Q: The target is an immunity repressor, and the binder is a single chain of 82 residues.
Target, immunity repressor: MTAQGMTIYEPFTLGRLIKNLRDLPPDTKVRGLDGIVHSYRGWYERNATTPTGLVNTAGDLADFYQSDIGETMGGWKGGDYIISADELIYYADYGDSGPLIIGLEPTEDDGTYTPVLLADRHYLL
Binder, starting design: NRDIEEGQRKLALLRRLLEGKRAGVPAEEIAEEMERRGFDYPETLSLYSPSEAQLERAFERFDVVLRRNEEEEERRERERRQ

Folding the sequences together gives this model.
Amino acid sequence: MTAQGMTIYEPFTLGRLIKNLRDLPPDTKVRGLDGIVHSYRGWYERNATTPTGLVNTAGDLADFYQSDIGETMGGWKGGDYIISADELIYYADYGDSGPLIIGLEPTEDDGTYTPVLLADRHYLL
Amino acid sequence: NRDIEEGQRKLALLRRLLEGKRAGVPAEEIAEEMERRGFDYPETLSLYSPSEAQLERAFERFDVVLRRNEEEEERRERERRQ
């Protein structure tokens, strides 16, 4: 098997996002996440979080997202769903399409962390 | 600051939903009310579906986040005036 020098991004589950937030010092500034999970495009089995310009701390965000795991939320077309740490998390307004979150990295401007989105890391294979 | 204005609108939405949940307002009625105020109908339904306790937690958490951002913006505004 050949190990080649391609960067492979593994999309984040909600659980992986929480772990990455927990790995940071709790007062680390994070822009772009509000700690609220909703269904991606109103579907029962997919997580999304709404884009925002607000700044929060890594510790609070991890707590916010963690507290929603296992909770029941209503879907738009009826029926409830259970928020799962094992499902991928999209960066999208409710009802809209949006990219997967694939990372959490500091910006060059001020070191504030932001989600890394699949659309921002394109590859030719 | 557009981010703060958007956050203030979301906090106002969460506050009204918490009040409505406590008063037993049907989901369709509050979603229609909020749509007339410029809020997204499907988002309102989604945010209103959880229990009162879940909605209260969402409001309190967002209030903390928004207040921190407002205080930072006020500090930056004062610096620009000097």
């Amino acid at each position: 098997m050949t190990a080649q020098g391609m960067t492979i991004y593994e999309p984040f589950t909600l659980g992986r996002l929480i772990k990455n937030l927990r790995d940071l010092p709790p007062d680390t500034k994070v822009r772009g996440l509000d700690g609220i999970v909703h269904s991606y495009r109103g579907w029962y089995e997919r997580n999304a979080t709404t884009p925002t310009g607000l700044v929060n701390t890594a510790g609070d965000l991890a707590d916010f997202y963690q507290s929603d795991i296992g909770e029941t939320m209503g879907g738009w077309k009826g029926g409830d769903y259970i928020i799962s740490a094992d499902e991928l998390i999209y960066y999208a307004d409710y009802g809209d399409s949006g990219p997967l979150i694939i990372g959490l990295e500091p910006t060059e401007d001020d070191g504030t962390y932001t989600p890394v989105l699949l659309a921002d890391r394109h590859y030719l294979l | 600051n557009r981010d703060i204005e958007e956050g203030q609108r979301k906090l106002a939405l969460l506050r009204r939903l918490l009040e409505g949940k406590r008063a037993g307002v049907p989901a369709e009625e509050i979603a229609e009310e909020m749509e007339r105020r410029g809020f997204d109908y499907p988002e309102t339904l989604s945010l209103y579906s959880p229990s009162e306790a879940q909605l209260e937690r969402a409001f309190e958490r967002f209030d903390v986040v928004l207040r921190r951002n407002e205080e930072e913006e006020e500090r930056r505004e004062r610096e620009r005036r000097q």
Where do they meet?

A: Mostly along the binder's fourth helix, with help from its first and third. The target offers acidic residues (Asp34, Asp60, Asp68, Glu71) and greasy or aromatic ones (Ile36, Leu54, Phe64, Tyr94). At the start, binder Lys10, Arg61 and Arg68 form salt bridges with Asp34, Asp68 and Asp60. Phe62 and Val65 cover Leu54, and Asn69 packs there too while hydrogen-bonding to the backbone of Val55. Structures and binding effects here are all computed estimates, and only experiments could confirm them.

Q: The first trial is Glu43→Phe/Asn69→Trp. Glu43, on helix 3, only grazes target Tyr94; Asn69, on helix 4, has the Leu54 and Val55 contacts you describe. How does the variant bind compared with the incumbent?

A: It is predicted to bind far more weakly, so the incumbent stays. The model settles on no reliable pose, so new contacts can't be read. Tryptophan is much bulkier than asparagine, which may not suit position 69, but the two edits aren't separated.

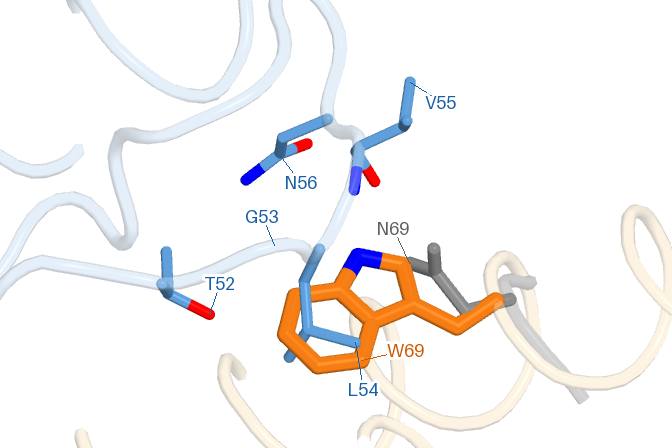
Binder Asn69→Trp, old side chain gray and new one orange, laid onto the earlier pose beside target Leu54 and Val55 in blue. Dashes in these pictures mark polar contacts in a single prediction; a bond that most other predictions lack is treated as absent in the text.

Q: Next, Asp3→Phe/Phe62→Leu. Asp3, on helix 1, sits against target Gly53, and Phe62 against Leu54. How would this change engagement?

A: It is expected to weaken it, and the incumbent is kept. Phe3 touches both Gly53 and Leu54, and binder Leu66 now reaches Leu54, but Leu62 hardly meets it. A smaller, non-aromatic side chain probably covers Leu54 less well.

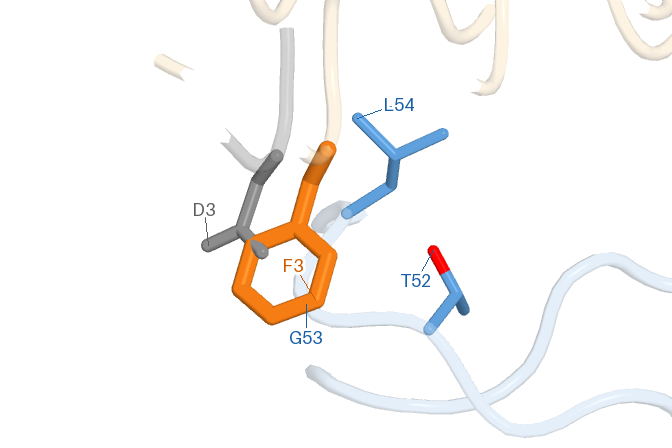
Binder Asp3→Phe near target Thr52, Gly53 and Leu54.

Q: True or false: Asp3→Ser/Asn69→Gln costs the binder some of its predicted binding? Asp3 still rests on Gly53, and Asn69 still holds Leu54 and the Val55 backbone.

A: True, and the predicted loss is large; the incumbent stands. Again the interface can't be modelled with confidence. Glutamine keeps asparagine's amide but is longer, so perhaps chemistry alone isn't enough at position 69.

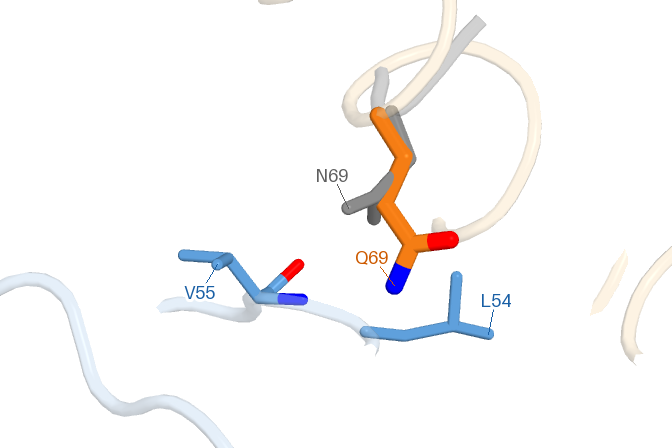
Binder Asn69→Gln, laid onto the earlier pose beside target Leu54 and Val55.

Q: Now Pro42→Leu/Asn69→Met. Pro42, on helix 3, makes only slight contact with target Trp76 and Tyr94, while Asn69 keeps its role. How does this variant compare?

A: Its predicted binding is far weaker than the incumbent's, which remains in place. No dependable arrangement emerges. Methionine has no amide to replace asparagine's hydrogen bond, a plausible part of the loss.

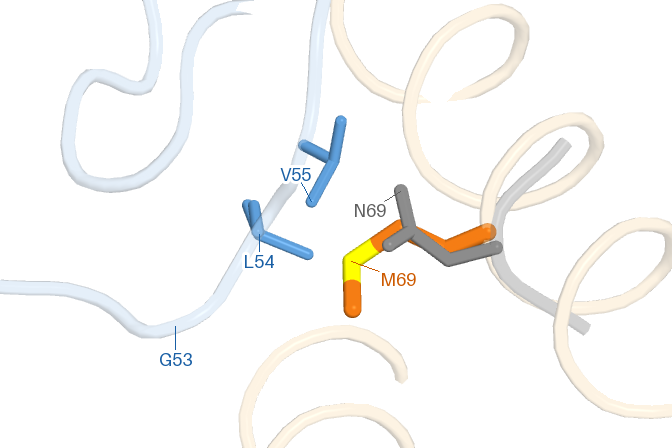
Binder Asn69→Met near target Gly53, Leu54 and Val55.

Q: What would Val25→Ile/Pro42→Asp do to engagement? Val25, in a loop, has no lasting target contact, and Pro42 has only its slight ones.

A: It should leave engagement about unchanged, so the edits aren't carried forward. Asp42 hydrogen-bonds to Trp76 and packs against it, and Phe62 reaches Asp34. Ile25 still touches nothing steadily. The added contacts apparently bring little benefit.

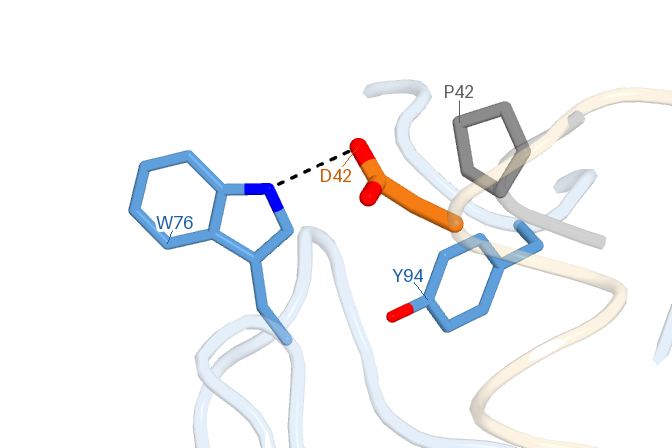
Binder Pro42→Asp near target Trp76 and Tyr94.

Q: True or false: Ser46→Ala/Arg61→Asp loses predicted binding? Ser46, on helix 3, packs against Tyr94. Arg61, on helix 4, packs against Phe64, hydrogen-bonds to Ser67 and pairs with Asp68.

A: True, by a wide margin, and the incumbent holds. The variant's pose is too uncertain to read. Arg61→Asp swaps a positive charge for a negative one near acidic Asp68, so repulsion is a likely contributor.

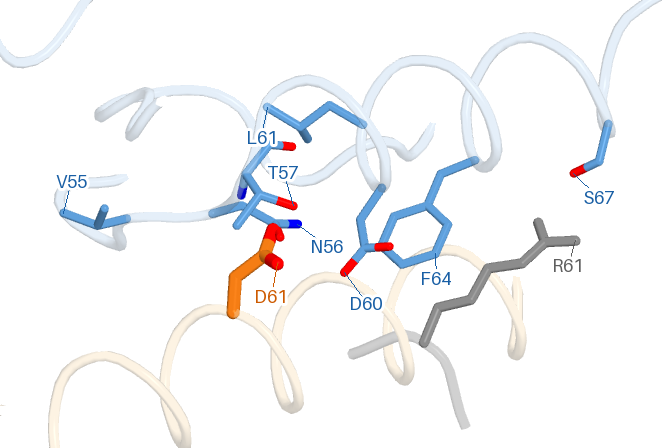
Binder Arg61→Asp, laid onto the earlier pose near target Asp60, Phe64 and Ser67.

Q: The next trial is Gln54→Arg/Phe62→Tyr, both on helix 4. Gln54 packs against target Glu71, and Phe62 against Leu54. How does it compare?

A: It is predicted to bind more tightly, and it becomes the incumbent. Arg54 forms a salt bridge with Asp68, still packs on Glu71, and hydrogen-bonds to the backbone of Val37 and Thr72. Tyr62 stays on Leu54, while Pro50 lets go of Met73. A positive charge plausibly suits this acidic patch, though the trial doesn't isolate it.

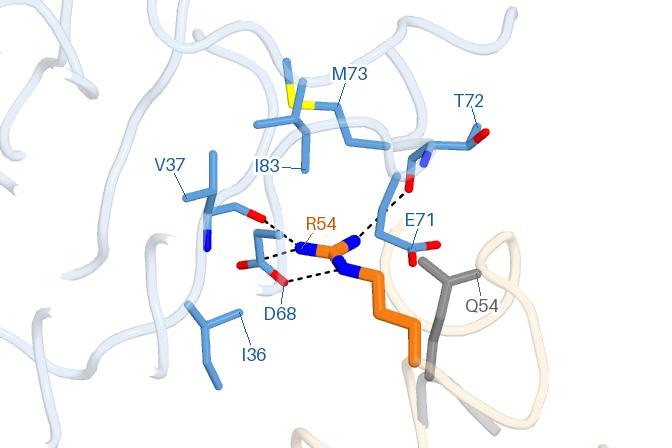
Binder Gln54→Arg near target Val37, Asp68, Glu71 and Thr72.

Q: On that design, how would Ser51→Gly/Arg61→Asn alter engagement? Ser51, in a loop, just brushes Glu71. Arg61 now packs on Phe64 and hydrogen-bonds to Ser67.

A: It is predicted to strengthen it, so this pair is also carried forward. Yet Gly51 has no steady contact, and Asn61 keeps Phe64 but not the Ser67 bond. Tyr62 adds packing on Asp34. These contacts don't clearly explain the gain.

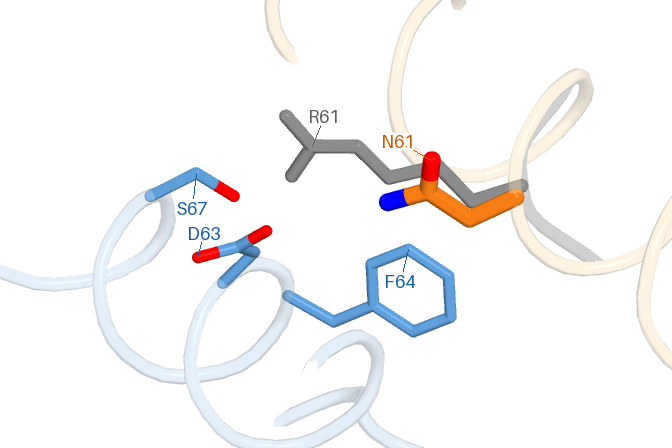
Binder Arg61→Asn near target Asp63, Phe64 and Ser67.

Q: True or false: Pro42→Asp/Pro50→Phe/Val64→Met costs predicted binding? Pro42 skims Tyr94, loop residue Pro50 skims Thr72 and Met73, and Val64, on helix 4, has no steady contact.

A: False; binding is predicted to improve, and the triple edit becomes the incumbent. Phe50 packs on Ile36 and Met64 on Phe64, while Asp42 still only skims Tyr94. Leu47 gains Tyr94 and Leu66 gains Leu54, though Tyr62 leaves Asp34. Larger greasy side chains may simply cover more of the target's greasy surface.

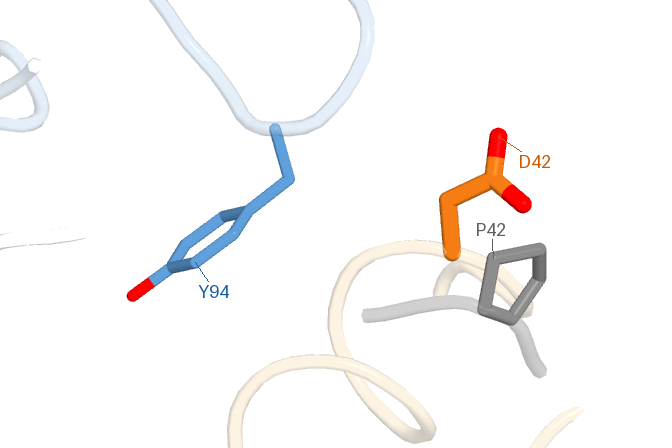
Binder Pro42→Asp near target Tyr94.

Q: Next comes Ile4→Met/Asn69→Tyr. Ile4, on helix 1, lightly meets Leu54; Asn69 packs there and bonds to the Val55 backbone. How does this one bind?

A: More weakly than the incumbent, by prediction, so nothing changes hands. Tyr69 keeps both of asparagine's contacts, but Met4 loses its own. Val65 leaves Phe64 and Leu66 leaves Leu54, despite new hydrogen bonds from Glu6 to Thr52 and Tyr62 to Asp34. Tyrosine's bulk may disturb its neighbours.

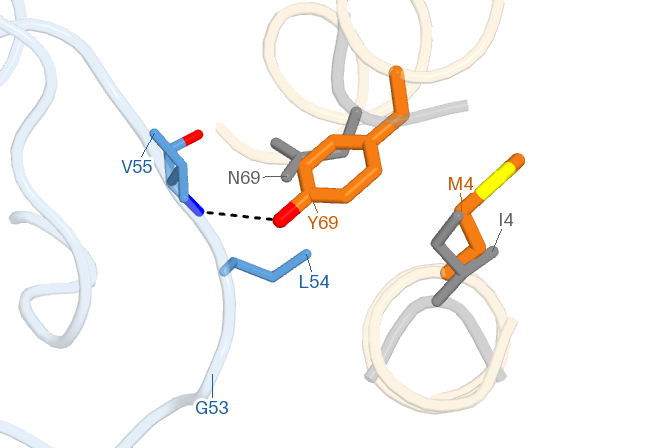
Binder Asn69→Tyr and Ile4→Met near target Gly53, Leu54 and Val55.

Q: How would Lys10→Phe/Arg54→Tyr affect engagement? Lys10, on helix 1, pairs with Asp34; Arg54 pairs with Asp68, packs on Glu71 and bonds to the Val37 backbone.

A: Engagement is expected to weaken, and the incumbent stays. Phe10 packs on Ile36, and Tyr54 hydrogen-bonds to Asp68 and still touches Glu71. Phe50 trades Ile36 for Glu71 and Met73. Two positive charges facing acids are gone, which probably hurts.

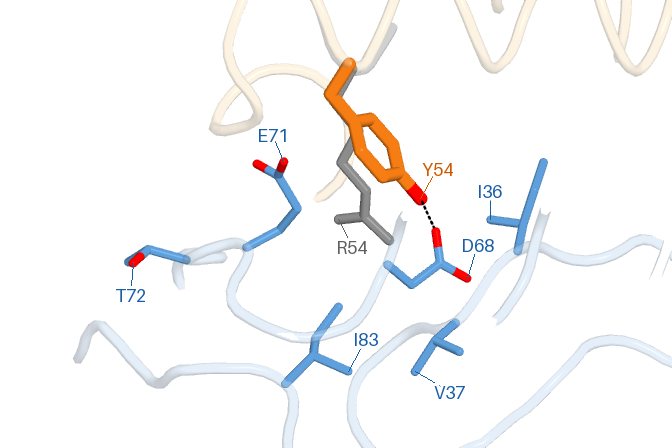
Binder Arg54→Tyr near target Val37, Asp68 and Glu71.

Q: True or false: Arg54→Gln/Asn61→Arg loses predicted binding? Arg54 has the contacts just given, and Asn61 packs on Phe64.

A: True, and the edits are dropped. Gln54 hydrogen-bonds to Ser67 and Asp68, and Arg61 bonds to Ser67 while keeping Phe64. However, Arg57 loses its bond to the Ser67 backbone, Met64 leaves Phe64, and Leu47 leaves Tyr94. Neutral glutamine can't form arginine's salt bridge with Asp68, a likely cost.

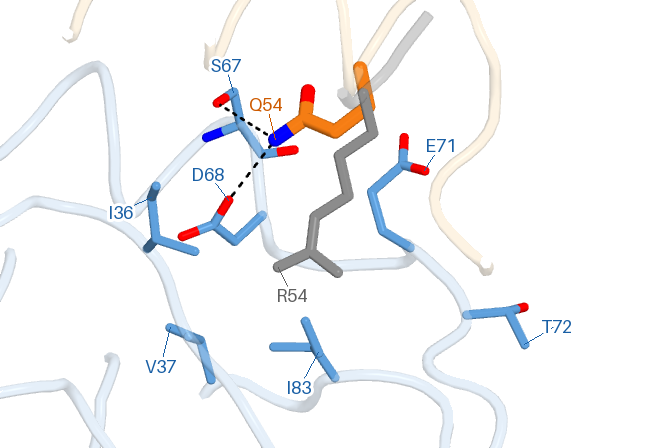
Binder Arg54→Gln near target Ser67, Asp68 and Glu71.

Q: Consider Glu43→Ser/Ala58→Val. Glu43 now packs on Tyr94, and Ala58, on helix 4, grazes Ile36. How does the variant compare?

A: It is predicted to bind about as well as the incumbent, which therefore stays. Ser43 only skims Tyr94, while Val58 packs on Ile36. Leu47 also loses Tyr94, and Val65 loses Leu54. Valine's extra greasy surface may offset some of that.

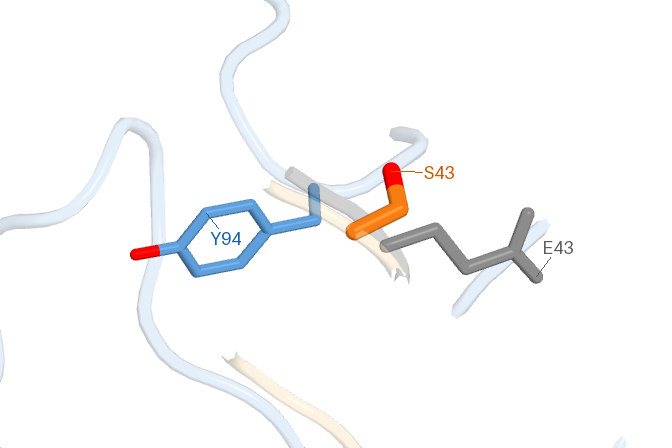
Binder Glu43→Ser near target Tyr94.

Q: What would Asp42→Lys/Arg57→Met/Met64→Leu do? Asp42 skims Tyr94. Arg57, on helix 4, forms a salt bridge with Glu71 and packs on Ser67, bonding to its backbone. Met64 packs on Phe64.

A: It is predicted to weaken engagement, leaving the incumbent in place. Lys42 packs on Trp76 and Tyr94, but Met57 scarcely meets Ser67 and Leu64 has no steady contact. Val65 and Leu66 also lose Phe64 and Leu54. Methionine can't replace arginine's charge opposite Glu71, one probable factor among three edits.

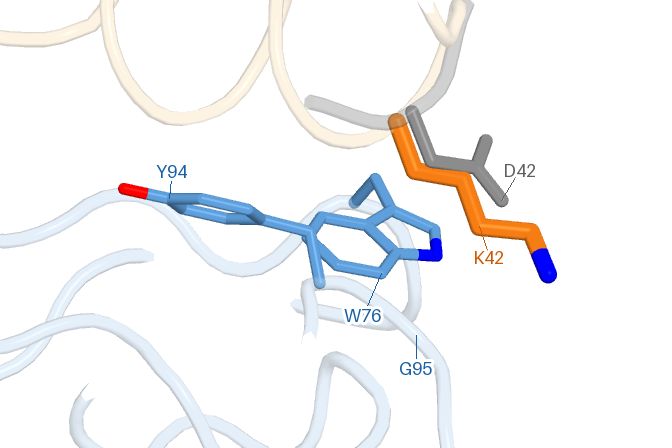
Binder Asp42→Lys near target Trp76 and Tyr94.

Q: True or false: Lys10→Trp/Asn69→Phe costs predicted binding? Lys10 pairs with Asp34, and Asn69 serves Leu54 and the Val55 backbone.

A: True; binding is predicted to fall, and the incumbent remains. Trp10 meets Ile36 only lightly. Phe69 packs on Leu54 and Val55 without the hydrogen bond, and Glu72 gains a salt bridge with target Lys29. Both edits give up polar partners for greasy surface, which probably doesn't compensate.

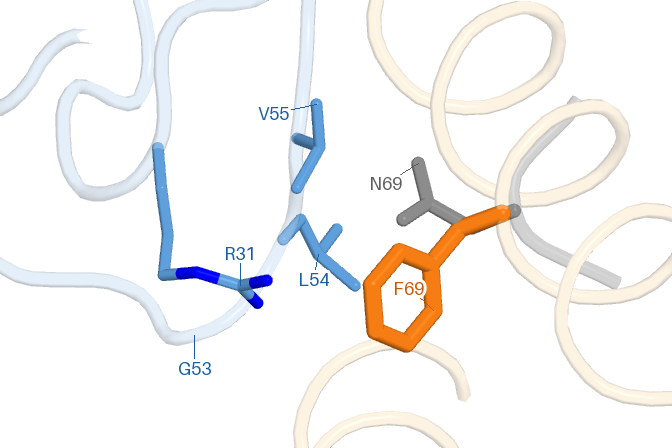
Binder Asn69→Phe near target Gly53, Leu54 and Val55.

Q: And Glu43→Trp/Arg57→Lys? Glu43 packs on Tyr94; Arg57 holds Glu71 and Ser67. How does it bind beside the incumbent?

A: Less tightly, according to the prediction, so it isn't adopted. Trp43 packs on His38 and Tyr94, but Lys57 keeps only its packing on Ser67. Leu47 and Val65 lose Tyr94 and Leu54. Lysine shares arginine's charge but has fewer hydrogen-bonding groups, which may explain part of the drop.

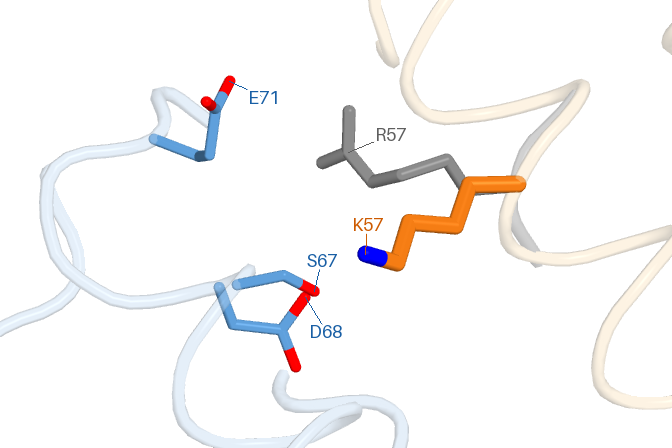
Binder Arg57→Lys near target Ser67, Asp68 and Glu71.

Q: How would Arg54→His/Asn61→Arg change engagement? Arg54 still serves Asp68, Glu71 and the Val37 backbone, and Asn61 still packs on Phe64.

A: Hardly at all, by prediction, and the incumbent is retained. His54 hydrogen-bonds to Asp68 and packs on Glu71; Arg61 keeps Phe64 and bonds to Ser67. Arg57 loses the Ser67 backbone, and Val65 loses Leu54. Histidine can carry a positive charge, unlike glutamine, which may help it here.

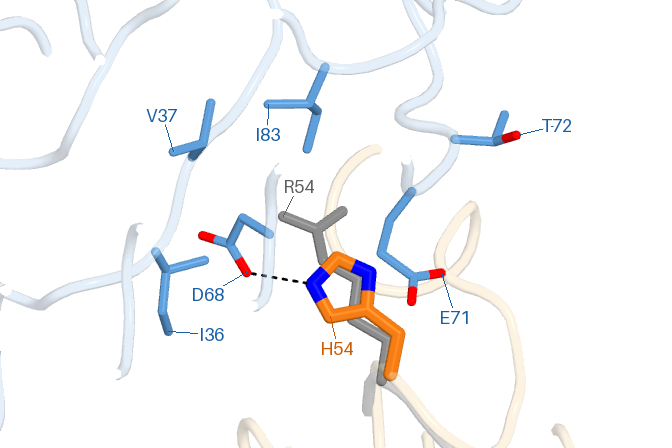
Binder Arg54→His near target Val37, Asp68 and Glu71.

Q: True or false: Asp3→Asn/Arg54→Ile loses predicted binding? Asp3 packs on Gly53, and Arg54 has the same acidic partners.

A: True, and the predicted loss is large, so the incumbent stands. Asn3 keeps Gly53, but Ile54 retains only packing on Glu71. Arg57 loses its salt bridge with Glu71, and Phe50 moves from Ile36 to Met73 and Ile83. Greasy isoleucine can't answer Asp68's charge, probably a serious fault here.

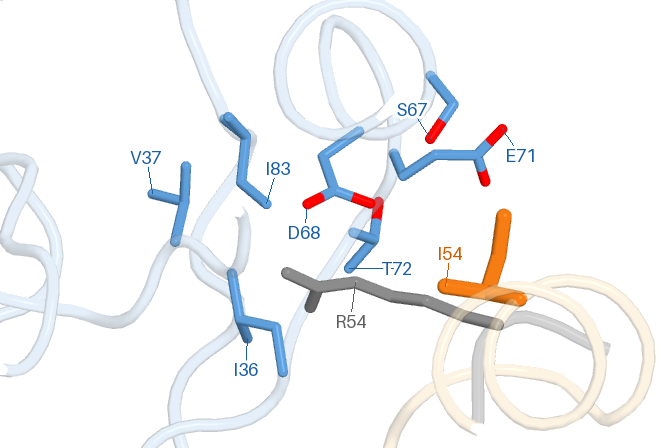
Binder Arg54→Ile near target Val37, Asp68 and Glu71.

Q: Which design is best overall, then?

A: The one reached with Pro42→Asp/Pro50→Phe/Val64→Met, which also carries Gln54→Arg, Phe62→Tyr, Ser51→Gly and Arg61→Asn. Its predicted binding is far stronger than the starting design's.
Binder, best design: NRDIEEGQRKLALLRRLLEGKRAGVPAEEIAEEMERRGFDYDETLSLYSFGEARLERAFENYDMVLRRNEEEEERRERERRQ

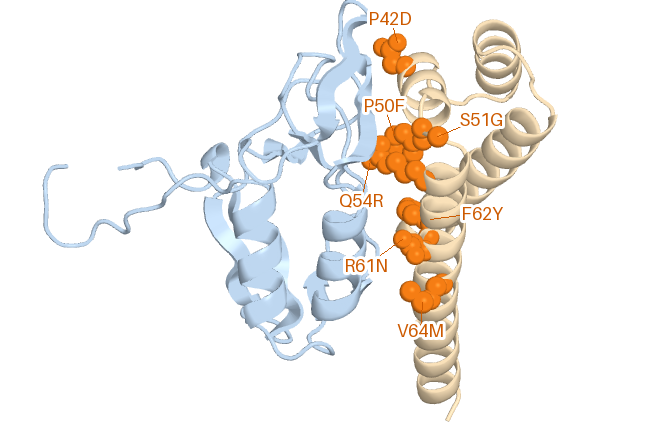
The whole final complex, target pale blue and binder pale orange, with side chains that differ from the start as orange spheres.

Q: What does this target want from a binder?

A: The predictions favor positive side chains facing its acids: Lys10 for Asp34, Arg54 for Asp68 and Glu71, Arg57 for Glu71, and Arg68, never varied, for Asp60. Greasy replacements at 10, 54 and 57 all accompany losses. Histidine at 54 seems tolerable alongside Arg61; glutamine in the same setting does not.

They also favor keeping Asn69. Every replacement tried is larger and goes with weaker predicted binding, even tyrosine, which keeps the hydrogen bond. An aromatic residue at 62 suits Leu54, and Phe50 and Met64 suit Ile36 and Phe64. Position 61 accepts asparagine, and arginine is not clearly harmful, but aspartate is best avoided. Positions 42 and 43 near Tyr94 give no clear rule.

Every trial combines edits, so these are leanings about single positions, not proofs.